Client: Which surface of the target does this nanobody cover?

Consultant: Mainly a face of strands and adjoining loops on the cyanelle ATP synthase epsilon chain from Glaucocystophyceae, with hydrophobic side chains bordered by charged ones. The framework also reaches a helical region. All structures and binding outcomes here come from computational prediction, not measurement.

Client: The target sequence is: MSLDVRVIAPNKVIWAKNAEEVILPSQSGMLGILTSHAPLYTALNTGVMKIRNETGWTSIVVMGGFVEVEKNEVLVLVNAGEYVDEIDLSAAKKDVEKALETFNSAEAPKEKEEAAEFLKYAQARLKAVVDK

The starting nanobody, numbered sequentially rather than by an antibody scheme, is: QVQLVESGGGLVQAGGSLRLSCAASGSISNIDHRGWYRQAPGKQRELVAAIGRRGHIYYADSVKGRFTLSRDNAKNTVYLQMNSLKPEDTAVYYCNVIKREHYWGQGTQVTVSS

Predicted complex (target, then binder):
Amino acid sequence: MSLDVRVIAPNKVIWAKNAEEVILPSQSGMLGILTSHAPLYTALNTGVMKIRNETGWTSIVVMGGFVEVEKNEVLVLVNAGEYVDEIDLSAAKKDVEKALETFNSAEAPKEKEEAAEFLKYAQARLKAVVDK
Amino acid sequence: QVQLVESGGGLVQAGGSLRLSCAASGSISNIDHRGWYRQAPGKQRELVAAIGRRGHIYYADSVKGRFTLSRDNAKNTVYLQMNSLKPEDTAVYYCNVIKREHYWGQGTQVTVSS
């Protein structure tokens, strides 16, 4: 028995395959989902999620969103996401620099909050590529 | 496949309210998720509010307490009640439905003047 997992961003379906386990960056910590998990709905932090299937673990960096789990179906909706294996290290470093500049120069509270979220995402992307 | 029709956008003064509607038609069985996204000029499209199969509702932090998502299953329609609107809420608002993939409406402009 397996999980029916979908990870969906506004511009693409990132993952739509069966899996044995999903690990998610929930607001209360890393959350593990196996088959027969109780129904669950919770918000996700920006960070790295992991999916295990028969070929091993796949890491996806995600920016904000939520997960809904029911009857072995896992729906993850995020504002952005990418496979860690597809992230270029040099680009990830530049993206952190740009995000930091934007954050430091933002003055309006709303712009600062948005810049902070993008900075967090850029930092998670870089960390994921370095740590792989 | 799935057709989505948004309505209710427009121009409103800061502090005002608007109610967006999104009616779904076509192959609407087995919809997993319905919601609203928005996109301001030069920015990425972001999730605003969403309702799942069990009726759980997610709100982006920037709209919590001000926006309310609801649905009318008999009409296959979701509503976004937007109160206490701010100029930074100015964007095109897109209705979204997810079956195996996402389906988008054409978008409705919301403009909040200061």

Does phenylalanine in place of its Ile98, with tyrosine in place of His102, damage binding?

Consultant: It does; predicted binding suffers badly. In the template, our best design so far, these CDR3 residues rest on the target's Leu77, Ile8 and Pro10, and His102 hydrogen-bonds to the Ala9 backbone. The mutant has no reliable pose, so the cause is unclear.

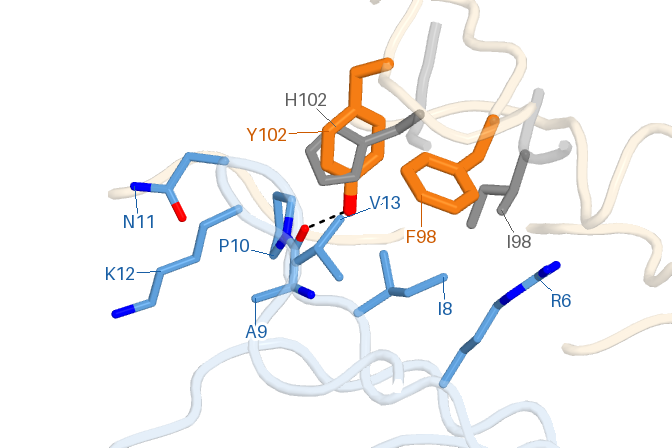
Tyrosine in place of His102 and phenylalanine in place of Ile98 near target Ile8, Ala9 and Pro10, with old side chains gray, new ones orange and target residues blue. Dashes in these pictures mark polar contacts in a single prediction; the discussion ignores those that don't recur across predictions.

Client: Would you keep or drop lysine in place of Arg54 with histidine in place of Tyr58, both in CDR2?

Consultant: Either way; predicted binding hardly shifts, so the template stays. Lysine preserves the salt bridge to target Glu70, though it leaves Pro39. Histidine, another flat ring, retains the contacts with target Tyr41 and Phe66.

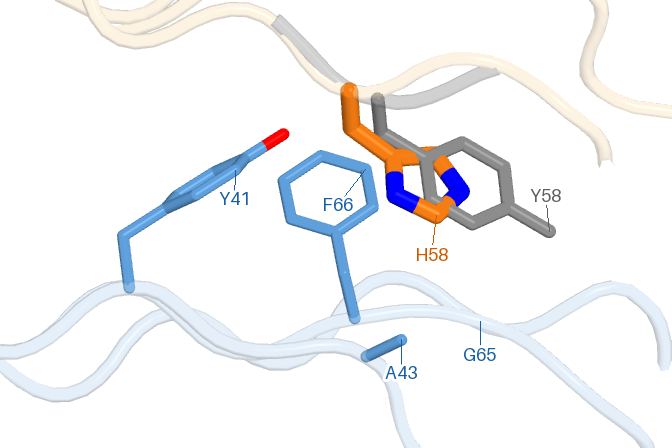
Histidine in place of Tyr58 beside target Tyr41 and Phe66.

Client: Is glutamine in place of Arg54, with isoleucine in place of Lys99, likely to be harmful?

Consultant: No, it's predicted to be neutral, and the template stands. Glutamine touches target Glu70 without a salt bridge, suggesting that the charge is dispensable. Binder position 99 keeps its backbone hydrogen bond to target Arg6.

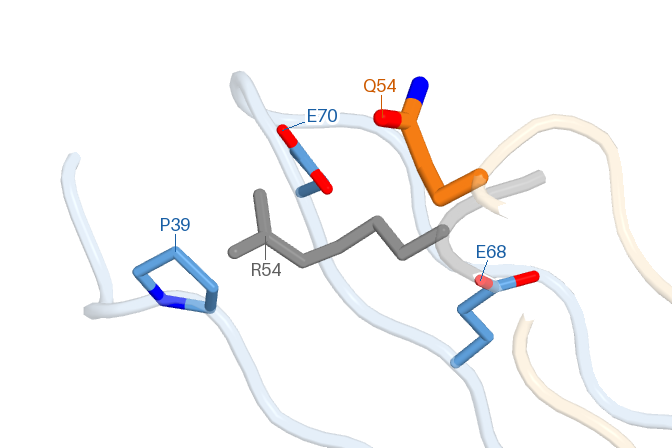
Glutamine in place of Arg54 near target Pro39, Glu68 and Glu70.

Client: Tell me plainly whether serine in place of Arg53, with isoleucine in place of Glu101, helps or harms.

Consultant: It harms predicted binding severely, so both are discarded. The binder's Arg53 forms a salt bridge with target Glu73, while Glu101 only grazes Val13. Losing that bridge may matter, but the mutant can't be placed confidently and neither mutation is isolated.

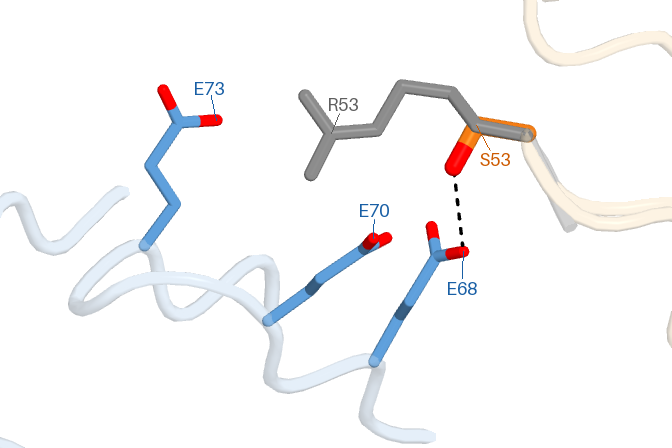
Serine in place of Arg53 near target Glu68, Glu70 and Glu73.

Client: What's the effect of glycine in place of Arg54 with phenylalanine in place of His102?

Consultant: Neutral, by prediction, so neither carries forward. Glycine gives up the bridge to target Glu70. Phenylalanine, whose ring can't hydrogen-bond as histidine's does, trades target Ile8, Ala9 and Pro10 for Val13. Neither original side chain seems essential.

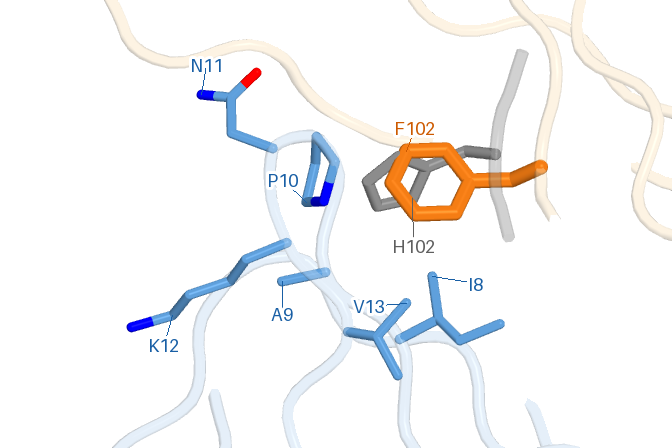
Phenylalanine in place of His102 beside the target stretch from Ile8 to Val13.

Client: Is asparagine in place of Asp32, again with glycine in place of Arg54, an upgrade or a downgrade?

Consultant: Neither; a predicted sideways move that leaves the template unchanged. Salt bridges to target Arg6 and Glu70 disappear. However, neutralizing this CDR1 aspartate also removes a like charge near target Glu73, which may compensate.

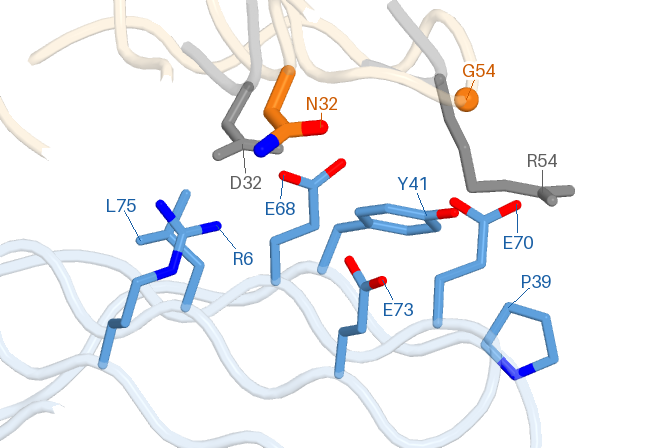
Glycine in place of Arg54 and asparagine in place of Asp32 near target Arg6, Glu70 and Glu73.

Client: Assess whether phenylalanine in place of His33, with leucine in place of Ile98, damages binding.

Consultant: It doesn't; modelled binding is stable, and the template remains. The new ring still covers target Leu75 and Leu77, exchanging Phe66 for Glu68, while the binder's Leu98 moves from Leu77 to Ile8. Binder Tyr58 loses its backbone hydrogen bond to Tyr41. Contacts seem mostly redistributed.

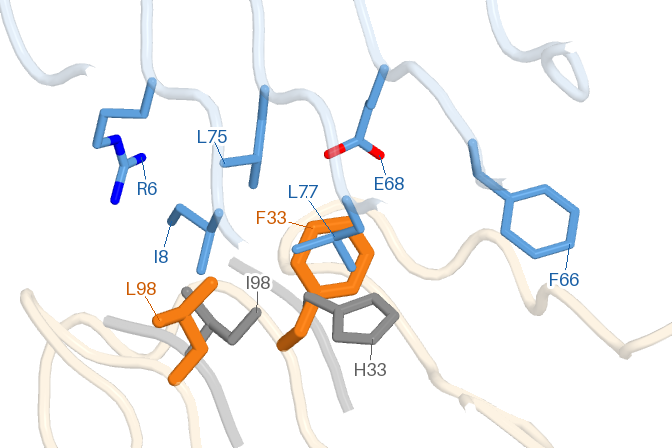
Phenylalanine in place of His33 and leucine in place of Ile98 near target Ile8, Leu75 and Leu77.

Client: Keep or drop tyrosine in place of Arg54 with phenylalanine in place of Ile98?

Consultant: Keep it; predicted binding improves, making this the template. Tyrosine gives up the salt bridge but lies along target Glu68, Glu70, Lys71 and Glu73, hydrogen-bonding to the last. Its ring and hydroxyl plausibly suit those long, polar-tipped side chains. The binder's Phe98 leaves Leu77 for hydrophobic Ile8 and Val13. Binder His56 gains a backbone hydrogen bond to Glu68, while Lys99 loses its bond to Arg6. Credit belongs to the pair, though the first mutant's trouble evidently isn't inevitable with Phe98.

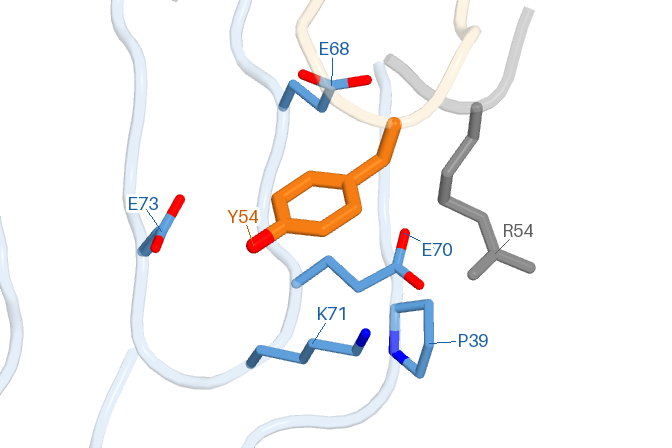
Tyrosine in place of Arg54 beside target Glu68, Glu70, Lys71 and Glu73.

Client: Is phenylalanine in place of Tyr54, with proline in place of Phe98, likely to hurt?

Consultant: Yes, it's predicted to be very harmful, so we keep the template. No dependable pose emerges. Phenylalanine lacks the hydroxyl that can bond to target Glu73, and proline removes the ring on Ile8 and Val13 while constraining CDR3. Since position 54 tolerates even glycine in earlier mutants, I suspect the proline, but can't separate them.

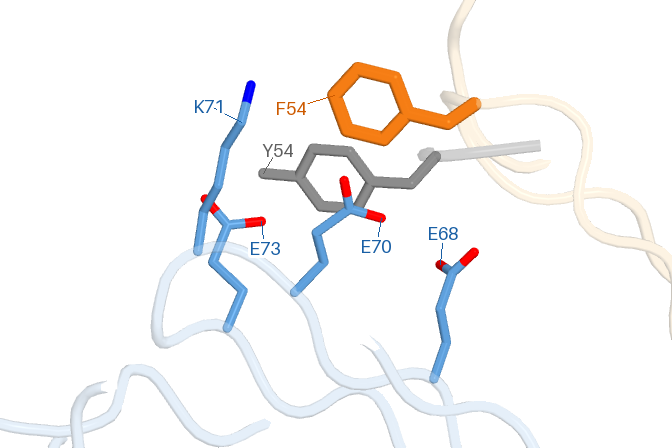
Phenylalanine in place of Tyr54, laid onto the template's pose, near target Glu70 and Glu73.

Client: Does leucine in place of Asp32, with phenylalanine in place of His33, help or harm?

Consultant: It helps, by prediction, and becomes the template. Leucine packs against target Arg6 without the salt bridge. Phenylalanine keeps histidine's contacts with Ile8, Leu75 and Leu77. A less polar CDR1 probably costs less to bury on this greasy patch, even though binder Arg53 loses a backbone hydrogen bond to Glu68.

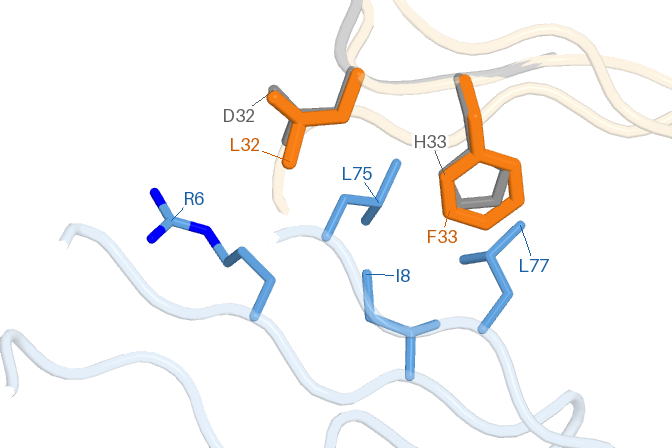
Phenylalanine in place of His33 and leucine in place of Asp32 against target Arg6, Ile8, Leu75 and Leu77.

Client: What's the effect of leucine in place of Phe33 with phenylalanine in place of Gly52?

Consultant: Negative, as modelled, so neither stays. Leucine holds target Leu77 but loses Ile8 and Leu75. Where glycine merely brushes Glu68, the new ring spreads across Tyr41, Phe66, Glu68, Leu75 and Leu77. Backbone hydrogen bonds to Glu68 rearrange, and binder Leu47 loses its bond to Asn79. The extra bulk may disturb the fit.

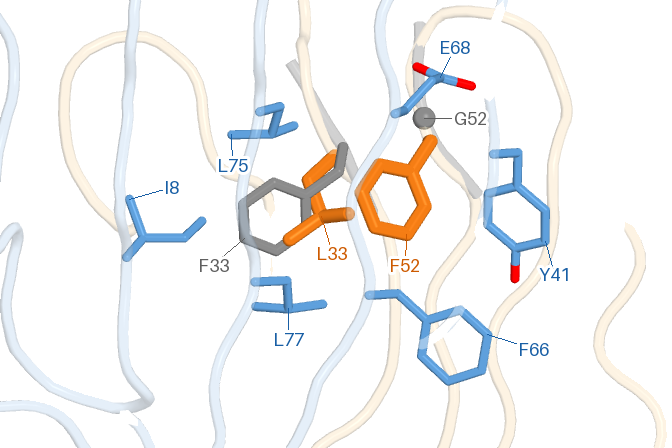
Leucine in place of Phe33 and phenylalanine in place of Gly52 near target Phe66, Leu75 and Leu77.

Client: Upgrade or downgrade: leucine in place of Phe33 with tyrosine in place of Arg100?

Consultant: A predicted downgrade; the template holds. Leucine again misses target Ile8, and binder His102 loses a hydrogen bond to the Pro10 backbone. Either residue at binder position 100 only skims Val13. With both Leu33 mutants faring worse, I infer that a flat ring covers this patch better.

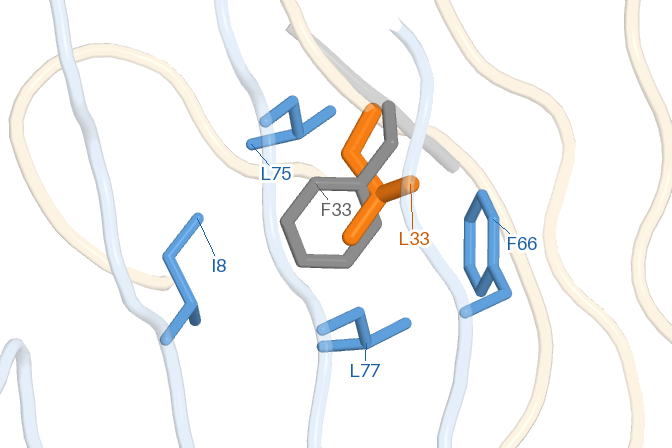
Leucine in place of Phe33 near target Ile8, Leu75 and Leu77.

Client: Does glutamine in place of Gly52, with asparagine in place of Ile57, damage binding?

Consultant: It does; computed binding falls sharply, and both are dropped. Glutamine presses on target Phe66 and Glu68, while binder His56 loses its packing and backbone hydrogen bond with Glu68. Position 57 has no lasting target contact either way. Both replacements of Gly52 cost that bond, suggesting little room there.

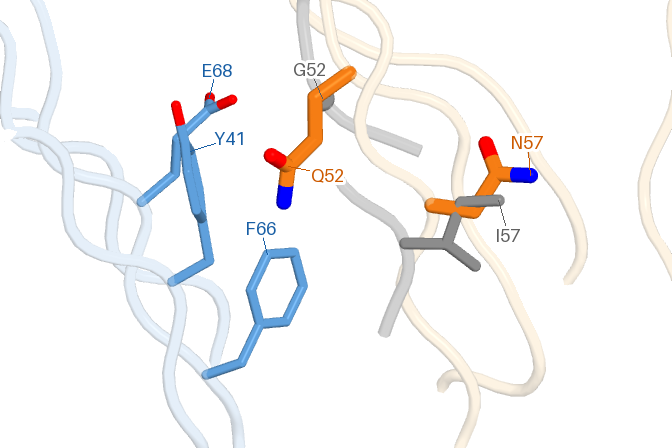
Glutamine in place of Gly52 and asparagine in place of Ile57, with target Tyr41, Phe66 and Glu68.

Client: Would you keep phenylalanine in place of Leu32 with arginine in place of Ala50?

Consultant: Drop it; predicted binding suffers greatly. Phenylalanine rests on target Arg6 as leucine does. Alanine scarcely reaches Leu77, whereas arginine lies on Phe66 and Leu77 and forms a salt bridge with Glu68. Meanwhile, binder Leu47 loses Leu77 and Asn79, and Tyr54 stops packing on Glu68. A long, charged side chain here probably displaces useful neighbors.

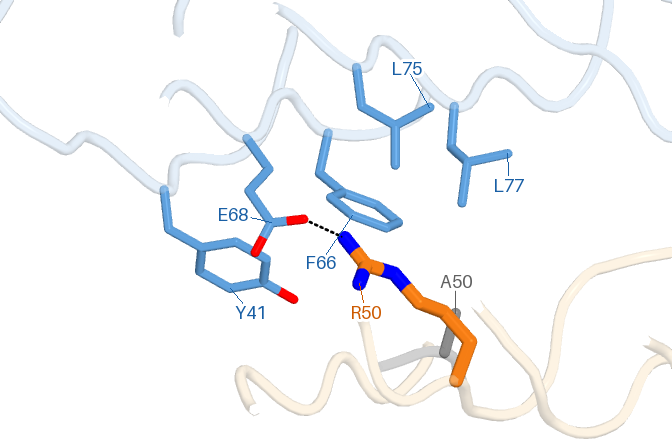
Arginine in place of Ala50 near target Phe66, Glu68 and Leu77.

Client: Is alanine in place of His56, with glycine in place of Tyr58, likely to be harmful?

Consultant: No, it's predicted to be beneficial, and both carry forward. Alanine keeps histidine's packing on target Tyr41 and Glu68 and the backbone hydrogen bond to Glu68. Glycine largely surrenders tyrosine's contacts with Gly65 and Phe66. Yet binder Tyr54 and Gly55 gain backbone hydrogen bonds to Glu68, and Leu32 reaches Leu75. Trimming both rings may let CDR2 settle closer.

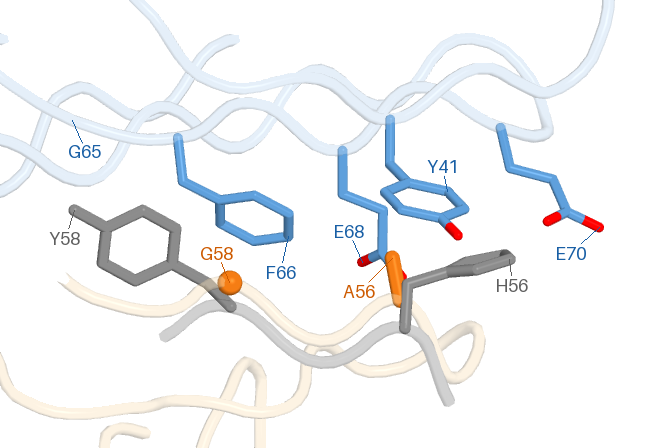
Alanine in place of His56 and glycine in place of Tyr58 near target Tyr41, Phe66 and Glu68.

Client: Which design is best overall?

Consultant: That last mutant, with a confidently modelled interface and far better predicted binding than the start. It carries Leu32, Phe33, Tyr54, Ala56, Gly58 and Phe98.

Its sequence is: QVQLVESGGGLVQAGGSLRLSCAASGSISNILFRGWYRQAPGKQRELVAAIGRYGAIGYADSVKGRFTLSRDNAKNTVYLQMNSLKPEDTAVYYCNVFKREHYWGQGTQVTVSS

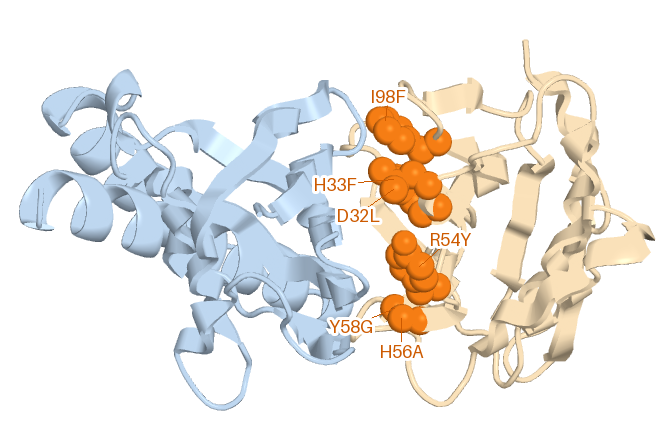
The final complex, with the target pale blue, the binder pale orange and side chains differing from the start as orange spheres.

Client: So what does this target want from a binder?

Consultant: The predictions favor hydrophobic cover for its Ile8, Val13, Leu75 and Leu77, from rings at binder positions 33 and 98, with leucine at 32 against Arg6. At the acidic edge, they favor Tyr54 and Arg53 meeting target Glu73, and a compact CDR2, small at 56 and 58, offering its backbone to Glu68. Binder Leu47 on Leu77 and Asn79, Tyr37 and His102 on Pro10, and framework contacts with Lys110 and Glu114 complete the interface.

They disfavor bulk at binder positions 50 and 52, leucine at 33 and probably proline at 98, and a new salt bridge is no guarantee of improvement. Since the mutations come in pairs, each single-position preference remains an inference.